Redesigning a minibinder against 7,8-dihydroneopterin aldolase

Our target is a bacterial 7,8-dihydroneopterin aldolase, with this sequence: MEEIEDLALVRIENLKLRTIIGINEWERKEKQDVTVNIKIRFDATRAGQSDRIEDTVNYKAITKKVIKTVEESEFYLVEKLARAILDISMEDPRVVWASVKLDKPFALRFADSVSIEVSDRRR

We start from this minibinder: GEEPYIAISKKGFEKYFKLLREKGVPSSVSLFEVDEETDTVYAFPRNIEKYAKYKSKDPKEQERIAKIMIEVLEEIKKEEEAQ

Structure prediction before any mutation:
């Protein structure tokens, strides 16, 4: 990522949610805990100059939509859930790059979590 | 060494979640290991205690959550052994 130091970074950290996720029968019947971490990079020059909320990325709106989508979802694959969150994070055309890390804590007895991390860059 | 565990049936596992919902206590299927061949579900108290710490920063709430989860599992196990 070139010029990453010149782009503002928004972090939505350790968003703890519950959802139906997984292919096993017992996973379809009961919610599991997931932890979501989102990073968003955008050009903040205009917002920094104007001090207007319409010139910045609305991280509150992004978070609200992520919460609703995740909590209402019943995906089978963590890859699909992570993609859904990433797509929401990239909806504002001013977002140049985003990444989503999705953790299933306690999914393996001997590990703290299993996670997938996906990212996308606007061309 | 072998980690202490609580073993219940898949039917007991469904009852566990119903009871916890009624008590307003969180839980997750990810805490359990399911053996479909033997119809057995294994819970590990040490992982339950870690889960309580994940759910709350308040030590009193951590203790309450973990205690309720373990007590419900033990009660179900006792009921199944009595049958």
């Amino acid at each position: 990522m070139e010029e990453i130091e010149d782009l503002a970074l928004v972090r939505i950290e350790n968003l703890k949610l519950r959802t139906i996720i997984g292919i096993n029968e017992w996973e379809r019947k009961e919610k599991q805990d997931v932890t979501v971490n989102i990073k968003i990079r955008f050009d903040a020059t205009r917002a920094g100059q104007s001090d207007r909320i319409e010139d910045t990325v609305n991280y509150k709106a992004i978070t609200k939509k992520v919460i609703k989508t995740v909590e209402e979802s019943e995906f089978y694959l963590v890859e699909k859930l992570a993609r859904a969150i990433l797509d929401i994070s990239m909806e504002d055309p001013r977002v140049v790059w985003a990444s989503v890390k999705l953790d299933k804590p306690f999914a393996l007895r001997f590990a703290d979590s299993v996670s997938i991390e996906v990212s996308d860059r606007r061309r | 060494g072998e980690e202490p565990y609580i073993a219940i049936s898949k039917k007991g596992f469904e009852k566990y979640f119903k009871l916890l919902r009624e008590k307003g206590v969180p839980s997750s299927v990810s805490l359990f290991e399911v053996d479909e061949e033997t119809d057995t579900v294994y819970a590990f108290p040490r992982n339950i205690e870690k889960y309580a710490k994940y759910k709350s920063k308040d030590p009193k709430e951590q203790e309450r959550i973990a205690k309720i989860m373990i007590e419900v599992l033990e009660e179900i196990k006792k009921e199944e052994e009595a049958q």

Every structure and outcome here is a computed prediction, and none comes from an experiment.

1. We begin by changing the binder's Ser28 to Glu and Glu33 to Leu. In simulations, this variant is predicted to bind far less favorably than the starting design. It has no reliable pose, so we can only reason from the old contacts. Leucine cannot keep Glu33's salt bridge to target Arg109, and the loop residue Ser28 lies near target Asp33, which might repel a glutamate.

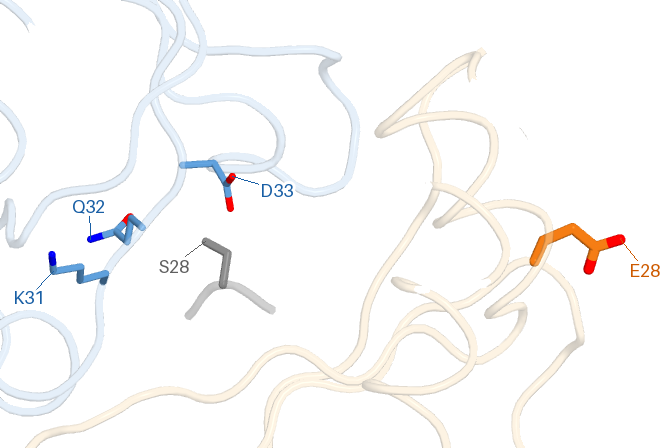
Ser28 to Glu, laid onto the earlier pose near target Lys31, Gln32 and Asp33, with the old side chain gray, the new one orange and target residues blue. Dashes in these pictures mark polar contacts in a single prediction; the description keeps to bonds found in a majority of the models.

2. Next, the binder takes Glu3 to Arg together with Glu33 to Leu. Predicted affinity drops sharply, and again the placement is uncertain. Both glutamates, one in a loop and one on the second strand, form salt bridges with target Arg109. Removing them and bringing in a positive charge plausibly makes that arginine unwelcome.

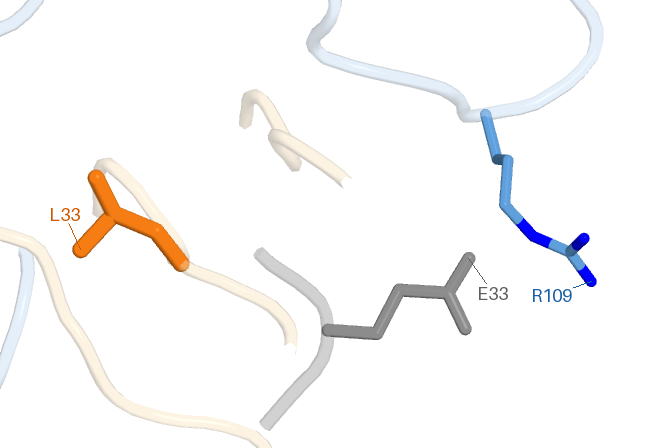
Glu33 to Leu, laid onto the earlier pose beside target Arg109.

3. Leu31 to Met with Lys55 to Glu is a large predicted step back for the binder, with no dependable pose. Leu31 ordinarily rests against target Phe106, while Lys55, on the second helix, pairs with target Asp33 close to target Arg18. A glutamate might suit the arginine but repel the aspartate, though the methionine could also be responsible.

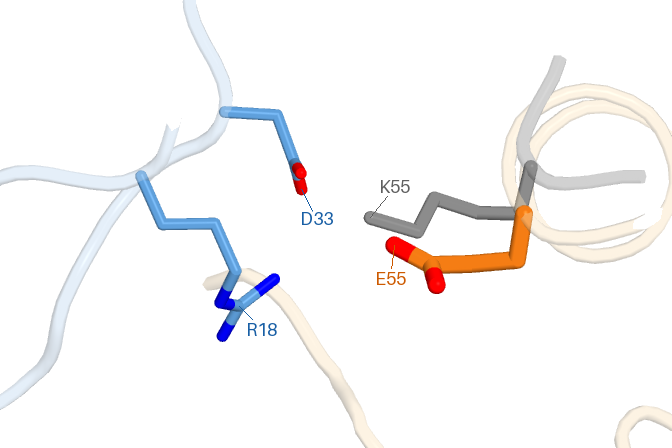
Lys55 to Glu, with target Arg18 and Asp33.

4. A single replacement, Asn47 to Met on the second helix, is predicted to make the binder hold the target better. The asparagine only grazes target Arg109, whereas methionine packs against it, probably helped by its longer, nonpolar side chain. The binder's Arg46 also gains a hydrogen bond to the backbone of Arg109, despite their like charges, while its Ser30 loses one to the backbone of target Pro105. This becomes our working design.

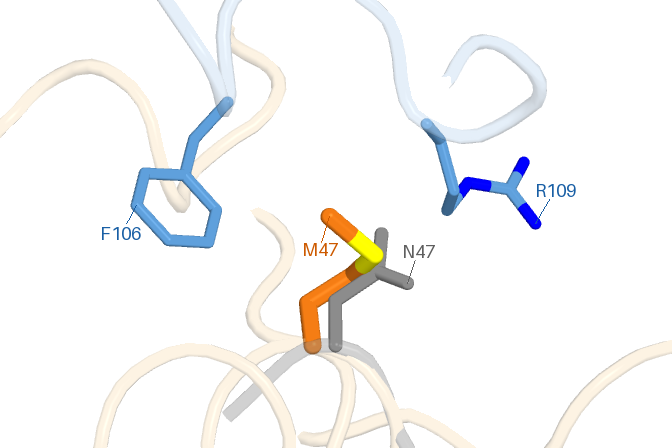
Asn47 to Met, with target Phe106 and Arg109.

5. Val29 to Pro with Lys50 to Arg brings a predicted gain in affinity. In the binder's loop, proline keeps the valine's packing on target Glu30 and Gln32, gives up Trp26 and Glu27, and may stiffen the backbone. On the second helix, arginine retains the lysine's contact with target Phe106 and adds hydrogen bonds to the backbone of Pro105, Ala111 and Asp112, a job that suits its broad guanidinium group. The binder's Met47 now reaches Phe106 too. We cannot divide the credit, and both replacements go forward.

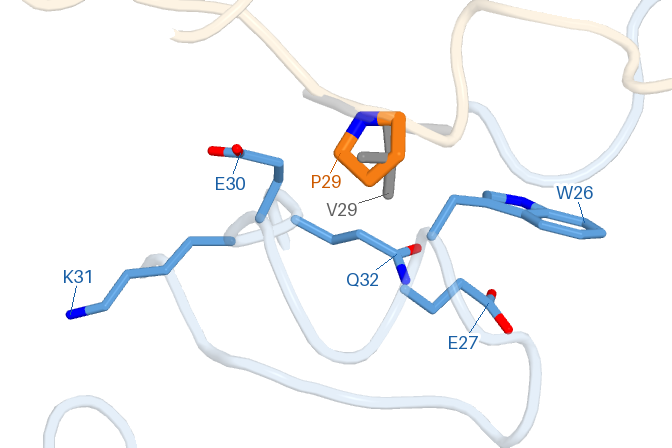
Val29 to Pro, with target Trp26, Glu27, Glu30, Lys31 and Gln32.

6. When Arg21 to Asn and Arg46 to Val are modeled in the binder, the complex is less stable than with the working design. On the first helix, neutral Asn21 cannot keep the salt bridge to target Glu30. Val46 gives up the hydrogen bond to the backbone of target Arg109, and the binder's Glu3 loses its salt bridge to that residue. Both positions may need arginine's reach and polar tip.

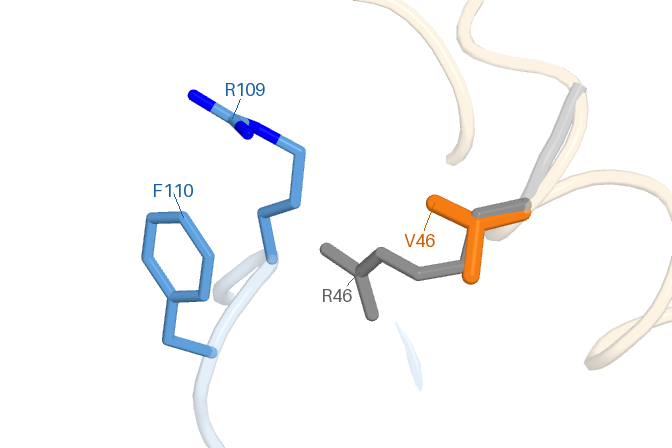
Arg46 to Val, with target Arg109 and Phe110.

7. A binder carrying Phe44 to His and Arg46 to Ile is predicted to bind less favorably than the working design. Histidine still lies against target Arg109, as the phenylalanine does, but isoleucine makes no lasting contact. The binder's Arg50 also loses target Pro105 and Phe106. Relieving the like-charge pairing of Arg46 with Arg109 apparently does not repay these losses.

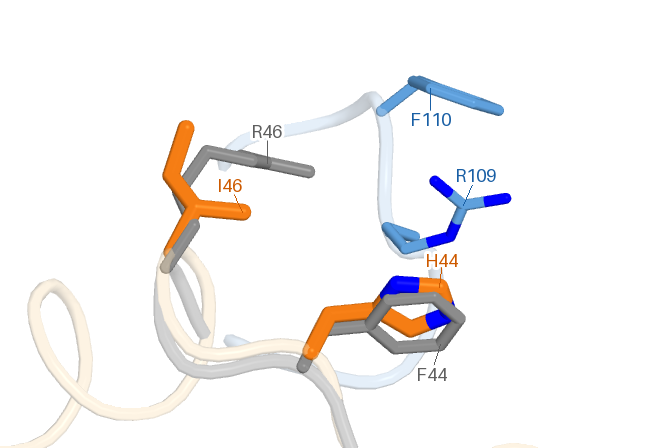
Phe44 to His and Arg46 to Ile, with target Arg109 and Phe110.

8. After Glu33 to Leu and Tyr54 to Ile, the binder's predicted affinity is greatly reduced. Tyr54, on the second helix, spreads across target Lys16, Asp33, Pro105 and Phe106, with hydrogen bonds to Lys16 and Thr35. Isoleucine keeps only Phe106. Meanwhile the binder's Leu33, Arg46 and Met47 all fall away from target Arg109. A new salt bridge from binder Arg50 to target Asp112 seems too little to compensate.

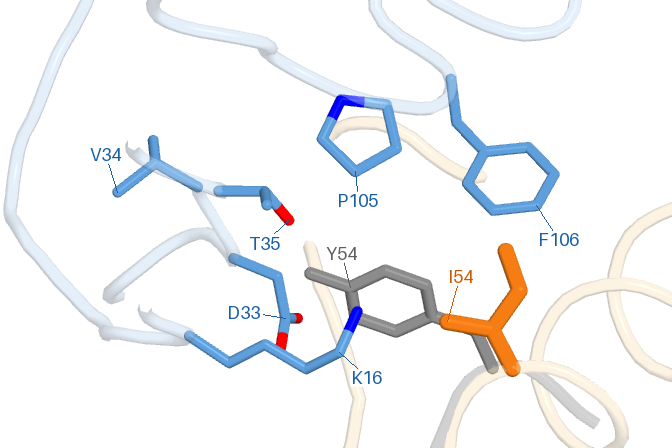
Tyr54 to Ile, with target Lys16, Asp33, Val34, Thr35, Pro105 and Phe106.

9. Glu3 to Pro with Tyr54 to Phe is a predicted regression from the working design. Phenylalanine preserves the ring's packing but lacks the hydroxyl that bonds to target Thr35, and proline cannot form a salt bridge with target Arg109. The binder's Arg46 and Arg50 also lose their bonds to the target backbone at Arg109 and Pro105, respectively. Packing alone seems insufficient to replace these polar contacts.

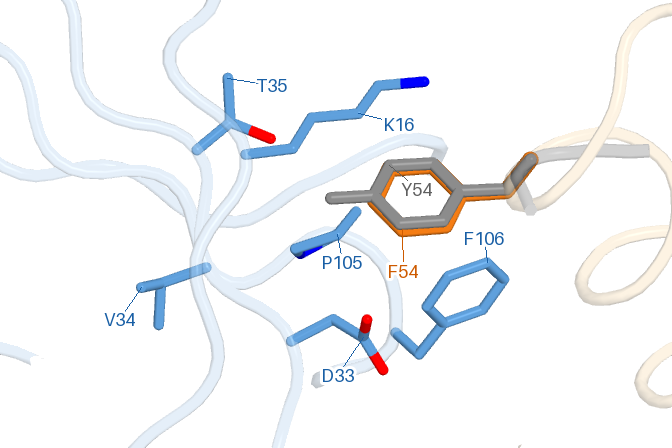
Tyr54 to Phe, with target Lys16, Asp33, Val34, Thr35, Pro105 and Phe106.

10. Ser30 to Ile and Val34 to Leu are predicted to make the binder much worse. Yet isoleucine adds target Trp26, Lys104 and Ala107 to the serine's contacts with Gln32 and Phe106, and leucine, on the second strand, still meets Trp26. The binder's Pro29 gains contact with that tryptophan while its Glu36 loses it. Crowding is possible, but the contacts do not explain so large a drop.

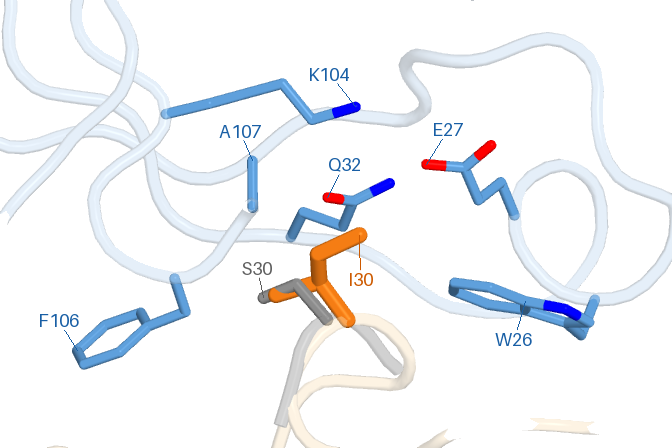
Ser30 to Ile, with target Trp26, Glu27, Gln32, Lys104, Phe106 and Ala107.

11. The binder's Val34 to Ala, on its own, gives a large predicted loss of affinity. Alanine still touches target Trp26, but the binder's Glu36 again loses its packing there. With both a larger and a smaller residue faring badly, valine may be the size that fits, although leucine was not tried alone. Its branched side chain also suits a strand.

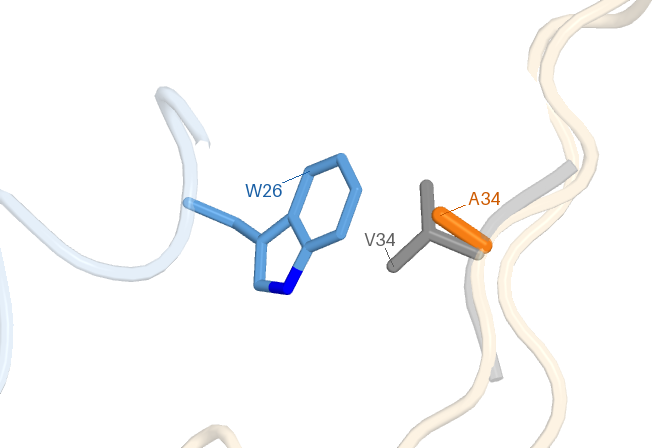
Val34 to Ala, with target Trp26.

12. Giving the binder Glu36 to Ile and Tyr54 to Met destabilizes the modeled complex. Isoleucine keeps the packing on target Trp26 and removes a negative charge near target Glu25. Methionine covers target Asp33, Pro105 and Phe106 but loses Lys16 and Thr35. The binder's Ser30 leaves Phe106, and its Arg50 trades the Pro105 bond for a salt bridge to target Asp112. A flexible chain seems an incomplete substitute for tyrosine.

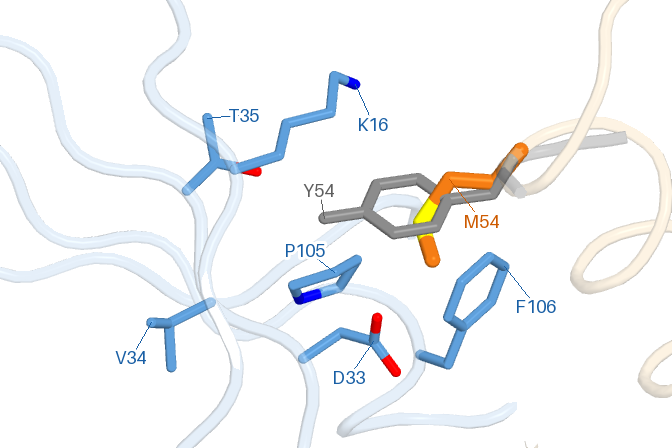
Tyr54 to Met, with target Lys16, Asp33, Val34, Thr35, Pro105 and Phe106.

13. With Arg21 to His and Met47 to Gln, the binder is expected to bind less favorably than the working design. Histidine loses the salt bridge to target Glu30. Glutamine reaches target Arg109 but misses Phe106, perhaps because its amide suits an aromatic face less well than methionine does. The binder's Arg46 loses its hydrogen bond, and its Arg50 again trades target Pro105 for a salt bridge to Asp112.

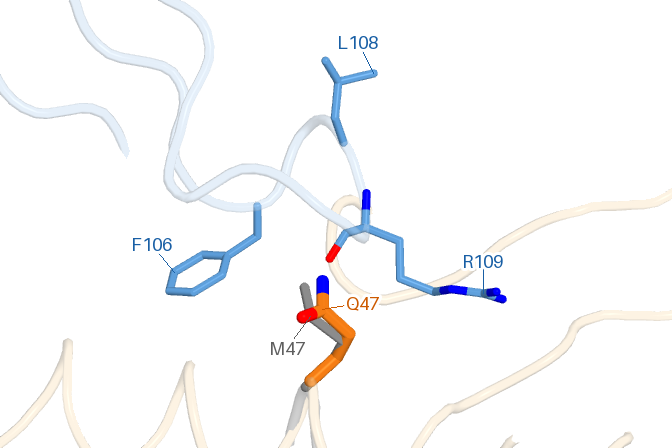
Met47 to Gln, with target Phe106, Leu108 and Arg109.

14. Predicted affinity is lower when the binder takes Met47 to Ser and Tyr54 to Phe. Serine appears too short, missing target Phe106 and only brushing Arg109. Phenylalanine keeps its packing but bonds to neither target Thr35 nor Lys16. The binder's Ser30 and Arg46 also lose contacts, and the salt bridge from its Arg50 to target Asp112 reappears without rescuing the variant.

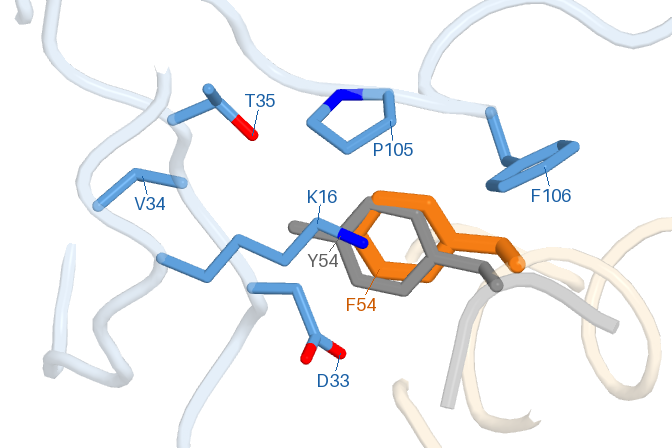
Tyr54 to Phe, alongside target Lys16, Asp33, Val34, Thr35, Pro105 and Phe106.

15. Ser28 to Trp with Phe44 to Leu is a major predicted setback, leaving the binder without a trustworthy pose. Tryptophan may be too bulky where serine skims target Lys31, Gln32 and Asp33. Leucine also removes the flat ring that lies against target Arg109, so either replacement could be at fault.

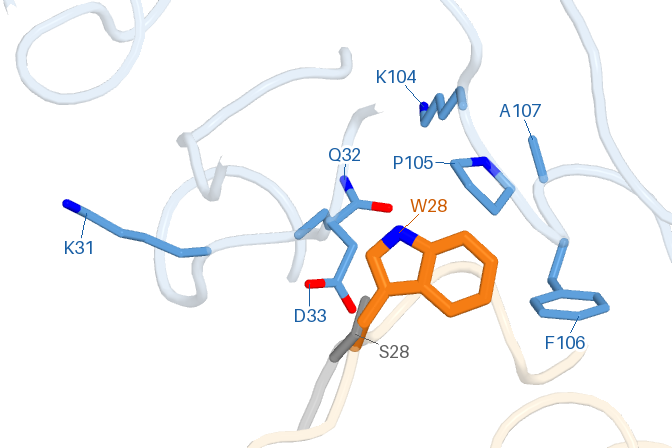
Ser28 to Trp, with target Lys31, Gln32, Asp33, Lys104, Pro105, Phe106 and Ala107.

16. Phe17 to Met and Glu36 to Gln are expected to weaken binding greatly. On the binder's first helix, methionine still packs on target Glu30, but nearby Glu14 loses its salt bridge to target Lys29. Glutamine removes the like charge beside target Glu25, yet scarcely meets Trp26. The grip on this target helix may be loosening, though the contact changes look modest for such a loss.

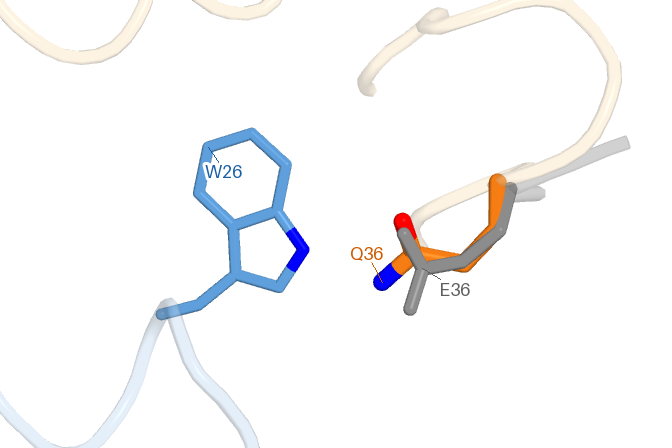
Glu36 to Gln, with target Trp26.

17. Pro26 to Ser with Ser30 to Ala, both in the binder's loop, yields a predicted affinity gain. The proline has no persistent target contact, and its successor only just reaches target Arg18. Alanine packs on target Gln32 and Phe106, as Ser30 did. The contacts offer little explanation, though a freer backbone or a small nonpolar group beside Phe106 might help. Both replacements join the working design.

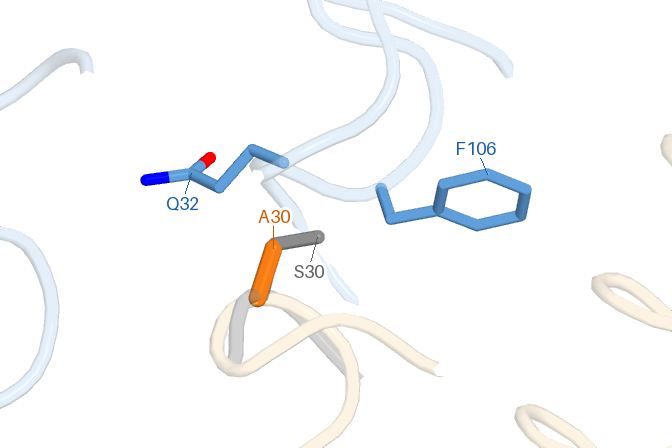
Ser30 to Ala, with target Gln32 and Phe106.

18. When Ser26 to Asp and Ser28 to Asn are modeled in that loop, the complex becomes more stable. Both serines make only glancing contacts. Aspartate now packs on target Arg18 and forms a salt bridge with it, while asparagine packs on target Gln32 and hydrogen-bonds to Asp33. The binder's Ala30 loses Gln32. Unlike glutamate or tryptophan, a compact, neutral hydrogen-bond donor seems to suit position 28. We carry both replacements forward, without knowing their separate contributions.

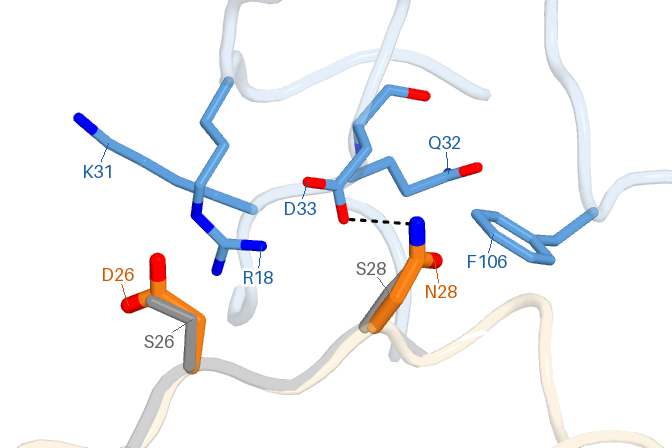
Ser28 to Asn and Ser26 to Asp, with target Arg18, Lys31, Gln32, Asp33 and Phe106.

19. In simulations, the binder with Phe44 to Gln and Arg50 to Phe is predicted to bind far less favorably than the working design. Arg50 now bonds to the target backbone at Pro105, Arg109, Ala111 and Asp112. Phenylalanine cannot donate those hydrogen bonds and hardly reaches target Phe106. The binder's Gln44 only grazes Arg109, and its Glu3 and Arg46 lose their bonds to that residue. At target Trp26, binder Pro29 gains contact as Phe13 loses it. The weakened hold on the loop around Arg109 probably explains much of the loss.

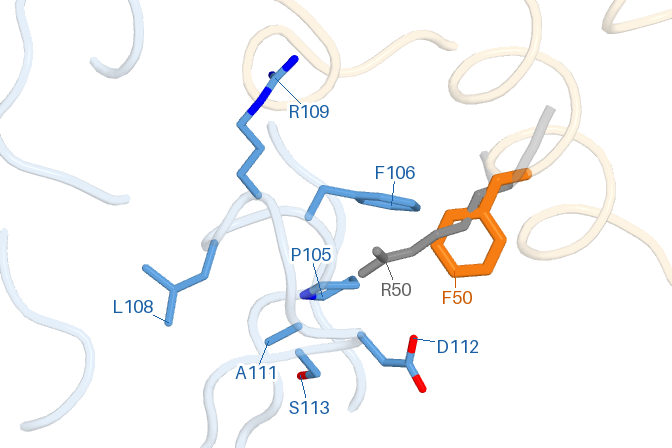
Arg50 to Phe, with target Pro105, Phe106, Leu108, Arg109, Ala111, Asp112 and Ser113.

The best design is therefore variant 18, with Asp26, Asn28, Pro29, Ala30, Met47 and Arg50. It has a confidently modeled interface and is predicted to bind far better than the starting design: GEEPYIAISKKGFEKYFKLLREKGVDSNPALFEVDEETDTVYAFPRMIERYAKYKSKDPKEQERIAKIMIEVLEEIKKEEEAQ

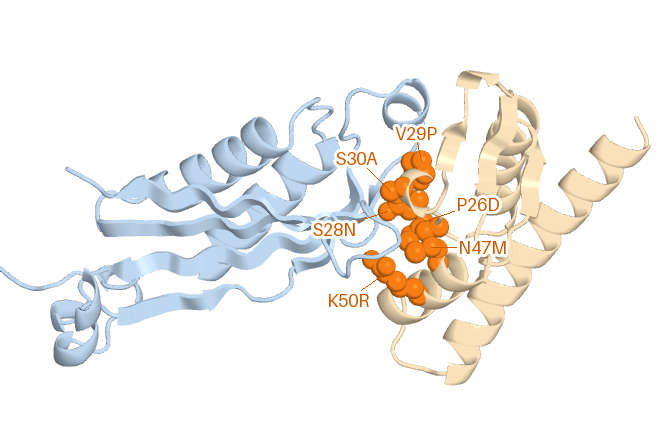
The final complex, with the target pale blue, the binder pale orange and side chains that differ from the start as orange spheres.

So what does this target want? At its loop from Pro105 to Asp112, the predictions favor a binder with Arg50 bonding to the backbone and nonpolar Met47 spanning target Phe106 and Arg109. The binder surrounds that arginine with acidic Glu3 and Glu33, aromatic Phe44 and a backbone hydrogen bond from Arg46.

Along the target's strands, the predictions favor binder Tyr54, with both ring and hydroxyl, acidic Asp26 facing target Arg18, and Asn28, Tyr51 and Lys55 as polar partners for target Asp33. The binder's loop does best with compact Pro29 and Ala30, followed by Leu31 against target Phe106.

Around the target's helix, the favored binder keeps Val34, Phe13 and Glu36 against target Trp26, and Phe17 against Glu30. Its Lys10, Glu14 and Arg21 complement the charges of target Glu25, Lys29 and Glu30, respectively.

The predictions argue against resizing the binder's Val34, putting bulky residues at its positions 28 and 30, or giving up established salt bridges and hydrogen bonds. Removing a nearby like charge never improves a variant here, and extra contacts do not guarantee a gain. Only Asn47 to Met and Val34 to Ala are tested alone, so the other preferences remain inferences from paired replacements and modeled contacts.